Engineering a Nanobody Against a Streptomyces Helix-Turn-Helix Protein

The target is a helix-turn-helix domain-containing protein from Streptomyces.

Target sequence: MSVHLLFAAADLSPRQVTPLQKLALMKIADSADDQTRISTPTLQRIASWAGVSENQADEIVWELAESGLLAVDRHEDEVSYRVFPDGVPSLRHR

Starting nanobody, numbered sequentially rather than by an antibody scheme: EVQLVESGGGLVQAGGSLRLSCVASGIALKYAVMAWYRQPPGNERDWVATIKRRGTEYADSVKGRFTVSRDNAKNTLYLQMNSLEPEDTATYYCWDKARQIWGQGTLVTVSS

Structure prediction before any mutation:
Amino acid sequence: MSVHLLFAAADLSPRQVTPLQKLALMKIADSADDQTRISTPTLQRIASWAGVSENQADEIVWELAESGLLAVDRHEDEVSYRVFPDGVPSLRHR
Amino acid sequence: EVQLVESGGGLVQAGGSLRLSCVASGIALKYAVMAWYRQPPGNERDWVATIKRRGTEYADSVKGRFTVSRDNAKNTLYLQMNSLEPEDTATYYCWDKARQIWGQGTLVTVSS
């Protein structure tokens, strides 16, 4: 759980995210490890938090990924999220 | 763990076709914004195409000849290149926007 990342998500402006996008990102960030930024909520948990269907939550995940606010990792059939409510990480070089 | 690997490059005659592949390890390709770039010999990398959830965009120089697609089950991005011209000779790279990572590239040589 990361209070720091949660509040960074909450501080995003209306020009950056819609209300539903913000709620979903806040849940993903709430569940994230503060140091690794890795979060593993189920799509069901994200949907419940944002008050939407799972299909709508999946759509929101796509939108957040397109804006660069999260990256979706895959290990076999398991997904996890990395959250960047404060910007795209500069630590992606070698 | 997170890695992009291009393949499918080679030597082809002008007017021919090639399909490039980019296998994405550790990335959920379904949700990714991915791009193809190319670097002609002695030049900078040029944008070729971008694929998003709901659409693709192409550089004017390749529009109508190149098509980007993805296979989410195989976690693989494709670039279908038709009507190849010598000016298409380059090392082709796939790129993941969110992580800002590149593959190692695959060389395409188009002979006249």
């Amino acid at each position: 759980m990361s209070v720091h990342l949660l509040f960074a998500a909450a501080d995003l402006s209306p020009r950056q995210v819609t209300p539903l996008q913000k709620l979903a990102l806040m849940k993903i960030a709430d569940s994230a490890d503060d140091q690794t930024r890795i979060s593993t909520p189920t799509l069901q948990r994200i949907a419940s938090w944002a008050g939407v269907s799972e299909n709508q939550a999946d759509e929101i995940v796509w939108e957040l990924a397109e804006s660069g606010l999260l990256a979706v990792d895959r290990h076999e059939d398991e997904v996890s999220y990395r959250v960047f409510p404060d910007g795209v990480p500069s630590l992606r070089h070698r | 763990e997170v890695q992009l690997v291009e393949s499918g490059g080679g030597l082809v005659q002008a007017g021919g076709s090639l399909r490039l592949s980019c296998v994405a390890s550790g990335i959920a390709l379904k949700y990714a914004v991915m791009a193809w770039y190319r670097q002609p010999p002695g030049n900078e990398r040029d944008w070729v195409a971008t694929i998003k959830r709901r659409g693709t965009e192409y550089a004017d120089s390749v529009k109508g000849r190149f098509t980007v697609s993805r296979d989410n089950a195989k976690n693989t991005l494709y670039l279908q290149m038709n009507s190849l011209e010598p000016e298409d000779t380059a090392t082709y790279y796939c790129w993941d926007k969110a992580r800002q990572i590149w593959g190692q590239g695959t060389l395409v040589t188009v002979s006249s």

The structures and binding effects described here, however plausible, are computed rather than measured.

The first variant carries Tyr31Arg, Arg53Trp and Ala98Ile. Of the two, this variant and its parent, the starting nanobody, the better predicted binder is the parent. There, Tyr31 in the CDR1 loop hydrogen bonds to target Asp58 and lies against target Val61, Trp62 and Val72. Binder Arg53 in CDR2 forms a salt bridge with target Glu59, and binder Ala98 in CDR3 touches target Ala71. The variant cannot be placed reliably on the target, so the loss of the ring at 31 and the charge at 53 are only possible causes.

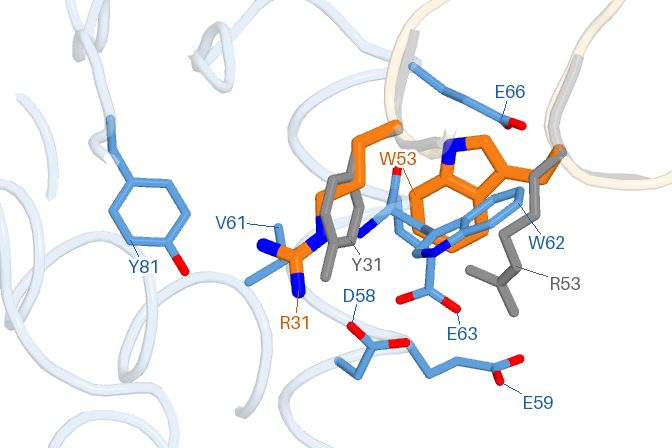
Arg53Trp and Tyr31Arg are laid onto the parent's pose near target Asp58, Glu59 and Trp62, with old side chains gray, new ones orange and target residues blue. In every panel, a dashed line is a polar contact in that particular model; some don't hold up in repeat predictions, and the text doesn't count them.

When it comes to Ile27Pro with Ile101Phe, predicted binding gets worse. Binder Ile27 only grazes target Val72 and Arg74, and binder Ile101 has no steady partner. The neighbors of position 27, however, make backbone hydrogen bonds with a target strand: binder Gly26 with target Arg74, and binder Ala28 with target Val72. Proline restricts the backbone and may distort this pairing, although no dependable model of the variant shows it.

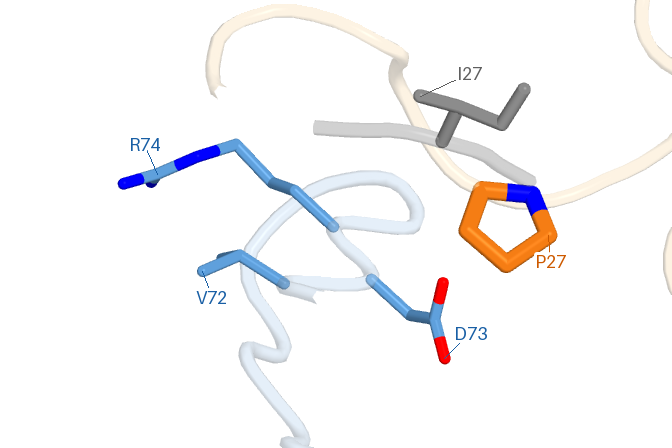
Ile27Pro is shown beside target Val72, Asp73 and Arg74.

The mutant combining Arg54Lys, Ala98Trp and Arg99Met looks like a step backward in the prediction. The parent's Arg99 forms a salt bridge with target Asp73 and a hydrogen bond to the backbone of target Val72, and a methionine side chain can replace neither. Lysine could in principle keep the bridge from position 54 to target Glu59, while tryptophan may be too bulky beside target Ala71. The variant's binding geometry is unresolved.

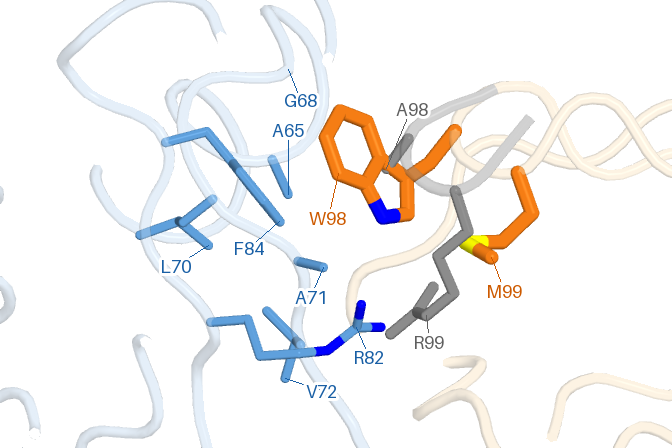
Ala98Trp and Arg99Met are shown with target Ala65, Ala71, Val72 and Arg82.

If Ile27Tyr, Val33Glu and Arg54Tyr are introduced, the computed verdict for binding is impairment. Binder Val33 rests against target Glu66, so a glutamate here would bring like charges together. Tyrosine at 54 also gives up the salt bridge to target Glu59. Repulsion is a reasonable explanation, but no trustworthy complex emerges and the mutations cannot be judged separately.

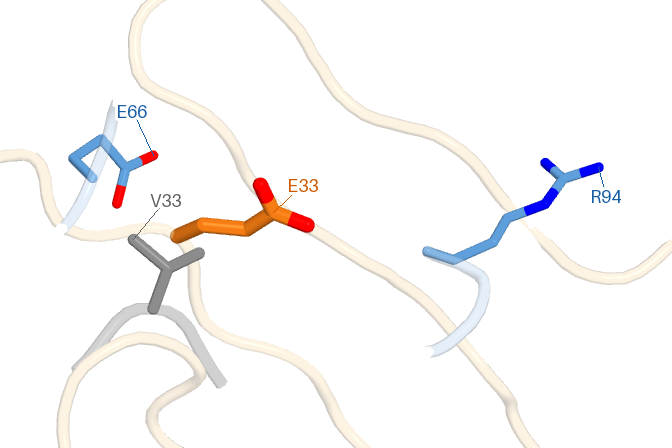
Val33Glu is shown with target Glu66 and Arg94.

Gly26Trp with Ala98Ile is a probable improvement in modelled binding. Binder Trp26 lies against target His75, although the backbone hydrogen bond that glycine made with target Arg74 is no longer seen. Binder Ile98 keeps the contact with target Ala71 and extends to target Ala65, and the unchanged binder Ile101 now meets target Arg92. Both larger side chains plausibly bury surface that the small ones left open. This variant becomes the parent.

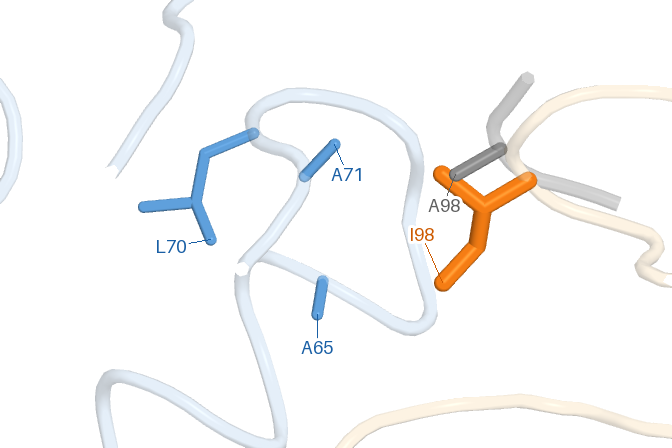
Ala98Ile is shown among target Ala65, Leu70 and Ala71.

Between the new parent and a variant with Ile27Pro and Arg99Lys, the parent is predicted to bind far better. Proline again sits between the binder residues that lie along the target strand. Lysine keeps the charge at 99 but lacks the branched guanidinium group that can engage target Asp73 and the Val72 backbone together. Either change could explain why the variant finds no settled position.

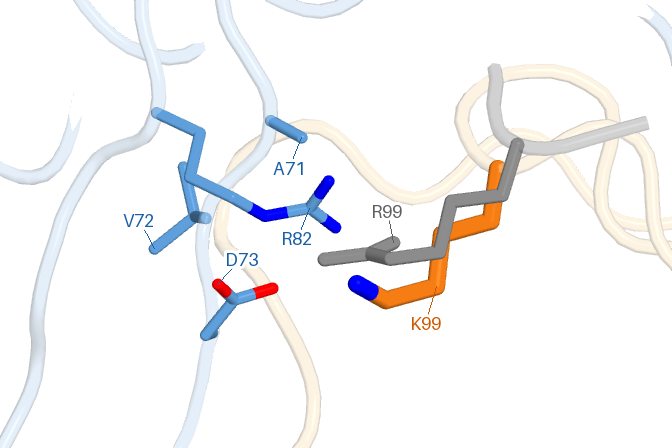
Arg99Lys is laid onto the parent's pose near target Val72, Asp73 and Arg82.

With Ala28His, Tyr31Met and Arg53Leu, expected binding gets much worse, and only the parent's structure is reliable enough to interpret. There, binder Ala28 fits closely against target Val72, where histidine may be crowded. Methionine at 31 lacks the ring and hydroxyl of tyrosine. Binder Arg53, which in this parent pairs with target Asp58 and leans on target Trp62, gives way to a side chain with no charge to offer the acidic helix.

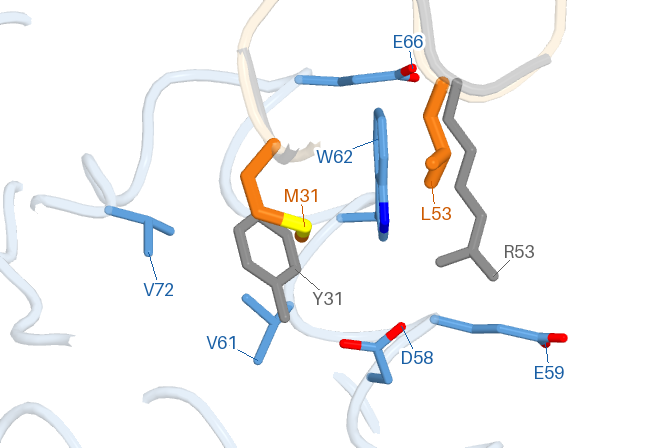
Tyr31Met and Arg53Leu are superimposed on the parent's pose beside target Asp58, Val61 and Trp62.

The Trp26Gly, Ala28Asp and Lys30Glu mutant looks like a large step backward in computed binding. It removes the ring that covers target His75, puts a carboxylate beside the nonpolar target Val72, and reverses the charge of binder Lys30, a salt bridge partner of target Asp58. Its placement is uncertain, but extra negative charge probably suits this acidic surface poorly.

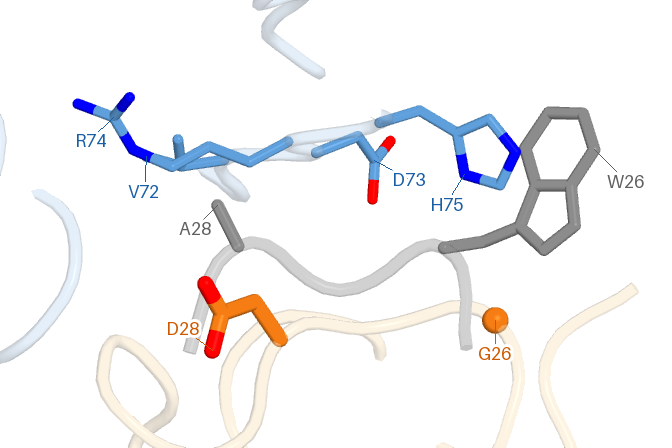
Trp26Gly and Ala28Asp are shown along the target strand from Val72 to His75.

If Ala28Met, Tyr31Arg and Arg53Tyr are made together, the prediction is severe impairment, with no well-defined complex. Arginine at 31 might seem a good partner for target Asp58, but it is unlikely to reproduce the fit of an aromatic ring against target Val61, Trp62 and Val72. Added bulk at 28 and the loss of the salt bridge from 53 may contribute as well.

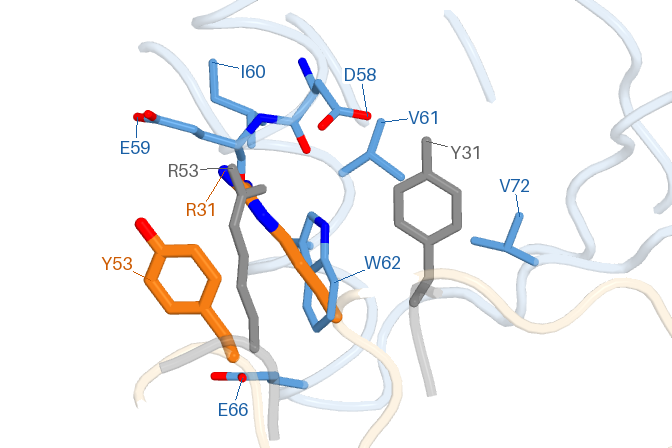
Tyr31Arg and Arg53Tyr are laid onto the parent's pose near target Asp58, Glu59, Trp62 and Val72.

Tyr31Asn, Arg99Phe and Ile101Val amount to a probable large impairment in the model. Asparagine can form hydrogen bonds but is too short to cover the patch that binder Tyr31 occupies. Phenylalanine at 99 cannot pair with target Asp73, and valine at 101 has less reach toward target Arg92. These are inferences from the parent, since the variant has no convincing bound arrangement.

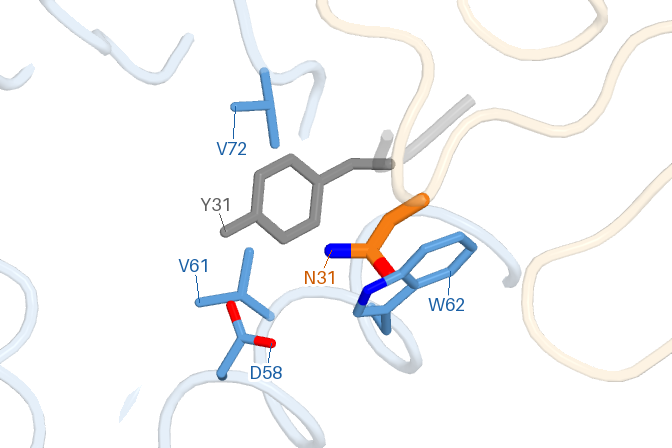
Tyr31Asn is overlaid on the parent's pose with target Asp58, Val61, Trp62 and Val72.

Of the parent and the variant bearing Arg53Gln, Ile98Ser and Arg99Thr, the better predicted binder is the parent by a wide margin. Neutral residues replace the arginines that pair with target Asp58 and Asp73, and a small polar serine replaces the hydrocarbon against target Ala65 and Ala71. No clear binding mode remains, which suggests that polarity alone cannot substitute for charge pairing and nonpolar contact.

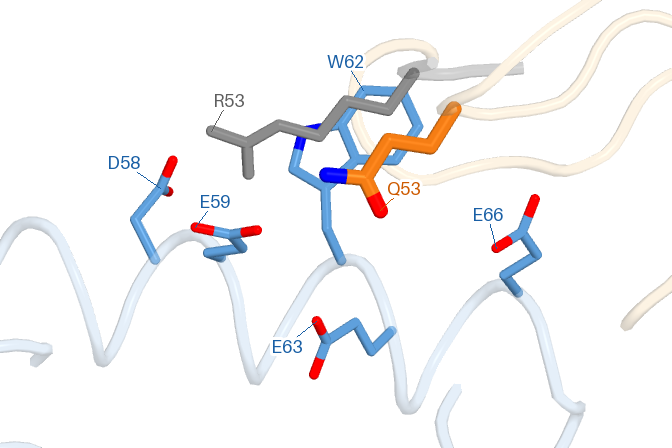
Arg53Gln is shown with target Asp58, Glu59 and Trp62.

As for Lys52Arg with Arg99Thr, modelled binding gets worse. Binder Lys52 only brushes target Glu66, and arginine preserves its charge. Threonine at 99 gives up both the charge and the length used to reach target Asp73 and the Val72 backbone. That is the likelier cause, though the mutations are not separated and the variant's orientation is in doubt.

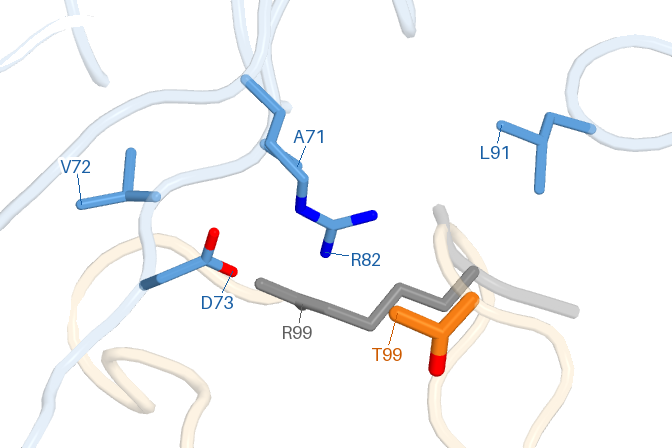
Arg99Thr is shown near target Ala71, Val72, Asp73 and Arg82.

The Val33Ile, Ile98Val and Ile101Met mutant looks about level with the parent in predicted binding. Binder Ile33 touches target Glu66 as valine did. Binder Val98 retains only a glancing contact with target Ala65, and binder Met101 leaves target Arg92. The thinner contacts do not explain the unchanged result, unless they contribute little to begin with. The parent is retained.

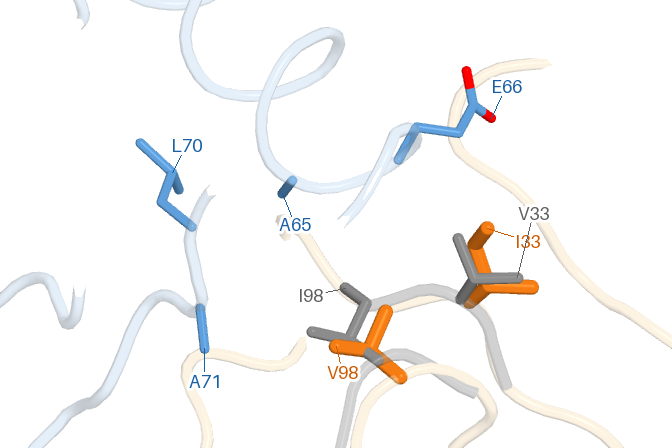
Ile98Val and Val33Ile are shown with target Ala65, Glu66 and Ala71.

If Trp26Gly, Lys30Arg and Ile98Leu are introduced, the computed verdict is improvement. Binder Gly26 gives up target His75 but regains the backbone hydrogen bond with target Arg74, and binder Arg30 keeps the salt bridge to target Asp58. Binder Leu98 shifts from target Ala65 to lie against Gly68, Ala71, Val88 and Leu91, adding a backbone hydrogen bond to target Ser90, while binder Ile101 loses target Arg92. Leucine branches farther from the backbone than isoleucine and may fit this surface better. All three mutations pass into the new parent.

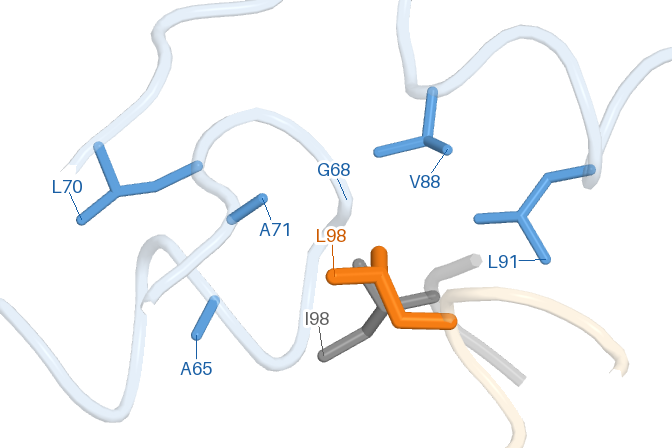
Ile98Leu is shown among target Ala65, Gly68, Ala71, Val88 and Leu91.

Gly26Trp with Leu98Ile is a probable large impairment of predicted binding. Binder Trp26 meets target His75 and this time keeps the backbone bond with target Arg74. Binder Ile98 retreats to target Ala65 and Ala71, giving up leucine's broader contact. Elsewhere, binder Ala28 gains contact with target Asp73, and the binder's framework Ala73 loses a backbone hydrogen bond to target Arg74. The contacts point toward position 98, but neither mutation is tested alone, and both are discarded.

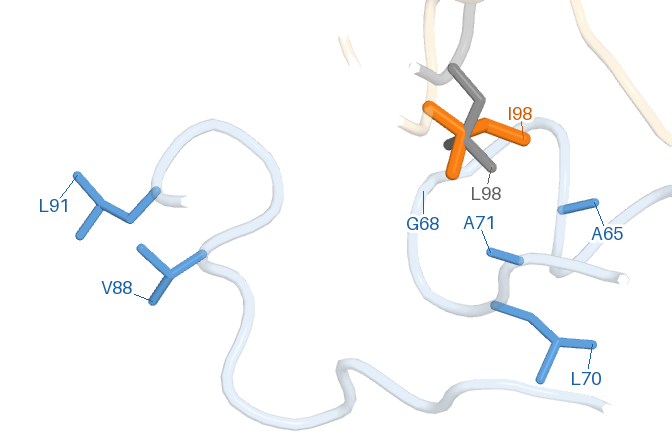
Leu98Ile is shown with target Ala65, Gly68, Ala71, Val88 and Leu91.

Between the parent and the variant with Gly26Trp, Arg30Trp and Arg54Tyr, the better predicted binder is the variant. Binder Trp26 again adds target His75 while holding the backbone bond, which suggests that tryptophan alone does not account for the preceding loss. Binder Trp30 gives up the salt bridge to target Asp58 and only skims that residue and Trp62. Binder Tyr54 exchanges a salt bridge with target Glu59 for a hydrogen bond, and its ring lies against target Glu59 and Trp62.

Nearby, binder Lys52 gains a salt bridge to target Glu66 as binder Val33 leaves that residue, and binder Leu98 loses its bond to target Ser90. The new packing and charge pairing plausibly outweigh the losses. Arg54Tyr also appears in the earlier, poorer variant with Ile27Tyr and Val33Glu, so one unfavorable combination does not rule out each of its members. This variant becomes the parent.

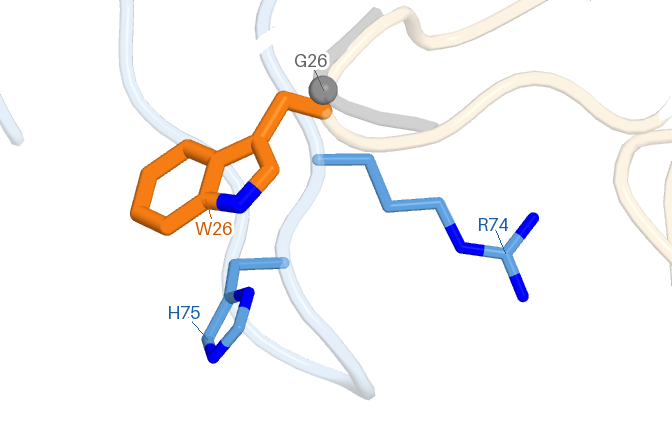
Gly26Trp is shown beside target Arg74 and His75.

When it comes to Tyr31Trp with Leu98Tyr, expected binding gets far worse, and the complex is no longer modelled with confidence. Tryptophan keeps position 31 aromatic but is larger and lacks the hydroxyl suited to target Asp58. Tyrosine at 98 puts a rigid ring where leucine sits close to target Gly68 and Ala71. One or both sites may have little room to spare.

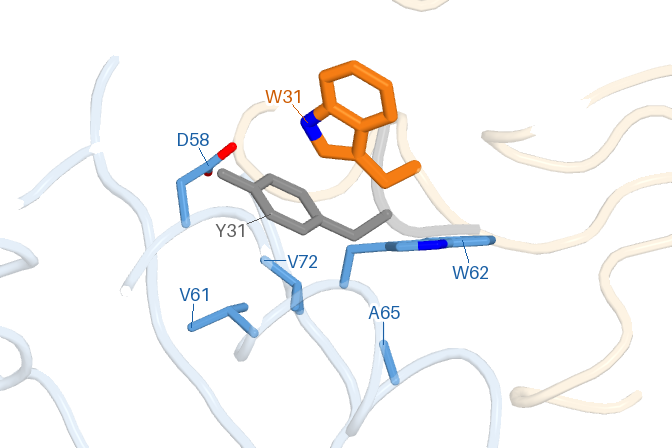
Tyr31Trp is laid onto the parent's pose among target Asp58, Val61, Trp62 and Val72.

The Trp26Leu, Ala28Leu and Tyr31Asp mutant looks like a major setback in the prediction. Aspartate at 31 removes the ring and would face the like charge of target Asp58. Leucine at 28 may crowd the backbone pairing with target Val72, and leucine at 26 offers target His75 less surface. Without a reliable structure, their shares of the loss are unknown.

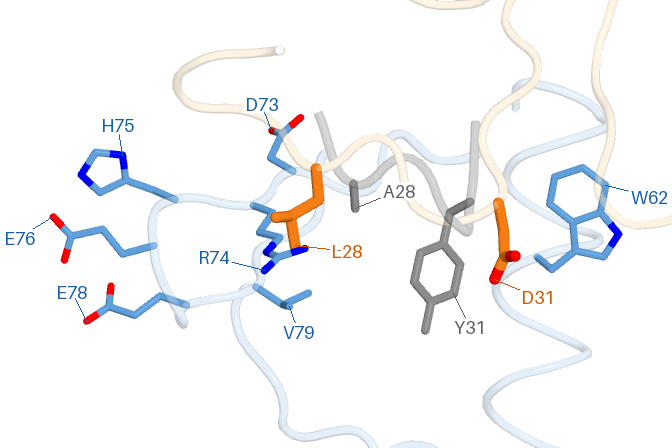
Tyr31Asp and Ala28Leu are overlaid on the parent's pose with target Trp62, Asp73, Arg74 and His75.

If Tyr31Phe, Tyr54Phe and Arg99Tyr are introduced, the predicted verdict is severe impairment. The phenylalanines keep their rings but cannot hydrogen bond to target Asp58 and Glu59. Tyrosine at 99 removes a positive charge that lies close to target Arg82, but also the salt bridge to target Asp73. The variant has no dependable placement, suggesting that at least some of these polar interactions matter more than any repulsion relieved.

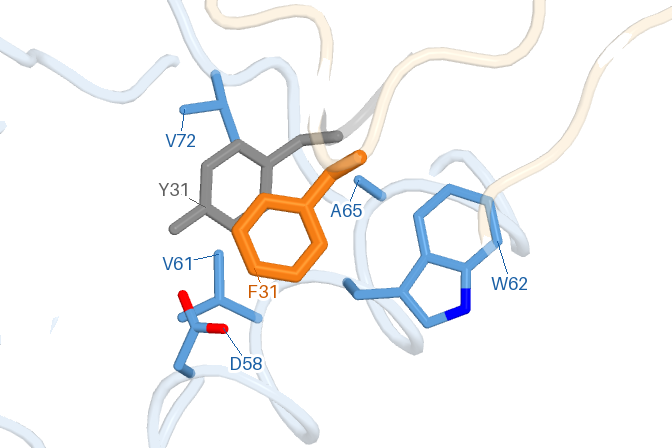
Tyr31Phe is superimposed on the parent's pose near target Asp58, Val61, Trp62 and Val72.

The best design overall is therefore the standing parent, which differs from the start by Gly26Trp, Lys30Trp, Arg54Tyr and Ala98Leu. It is predicted to bind far better than the starting nanobody, and its interface is modelled with moderate confidence.

Final sequence: EVQLVESGGGLVQAGGSLRLSCVASWIALWYAVMAWYRQPPGNERDWVATIKRYGTEYADSVKGRFTVSRDNAKNTLYLQMNSLEPEDTATYYCWDKLRQIWGQGTLVTVSS

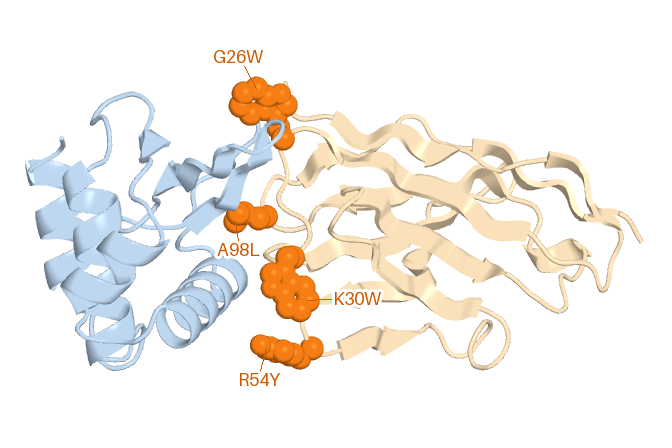
The whole final complex is shown with the target pale blue, the binder pale orange and the side chains that differ from the start as orange spheres.

The predictions favor a binder that holds both the target's acidic helix, from Asp58 to Glu66, and its strand, from Leu70 to His75. Against the helix, they favor binder Tyr31 and Tyr54, each offering a ring to target Trp62 and a hydroxyl to a carboxylate, with positive side chains at binder positions 52 and 53. A salt bridge from position 30 appears dispensable. Along the strand, they favor backbone pairing through binder positions 26 and 28, with glycine or tryptophan at 26 and a small alanine at 28, together with leucine at 98 and arginine at 99. The binder's framework Asn72 and Asn75 add contact with target Arg74.

The predictions disfavor proline at binder position 27, acidic residues in CDR1, bulk at 28, aromatic rings at 98, and every tested replacement of binder Tyr31, Arg53 or Arg99. Because each variant combines mutations, these preferences are inferred from recurring patterns, and those for Tyr31 and Arg99 have the broadest support.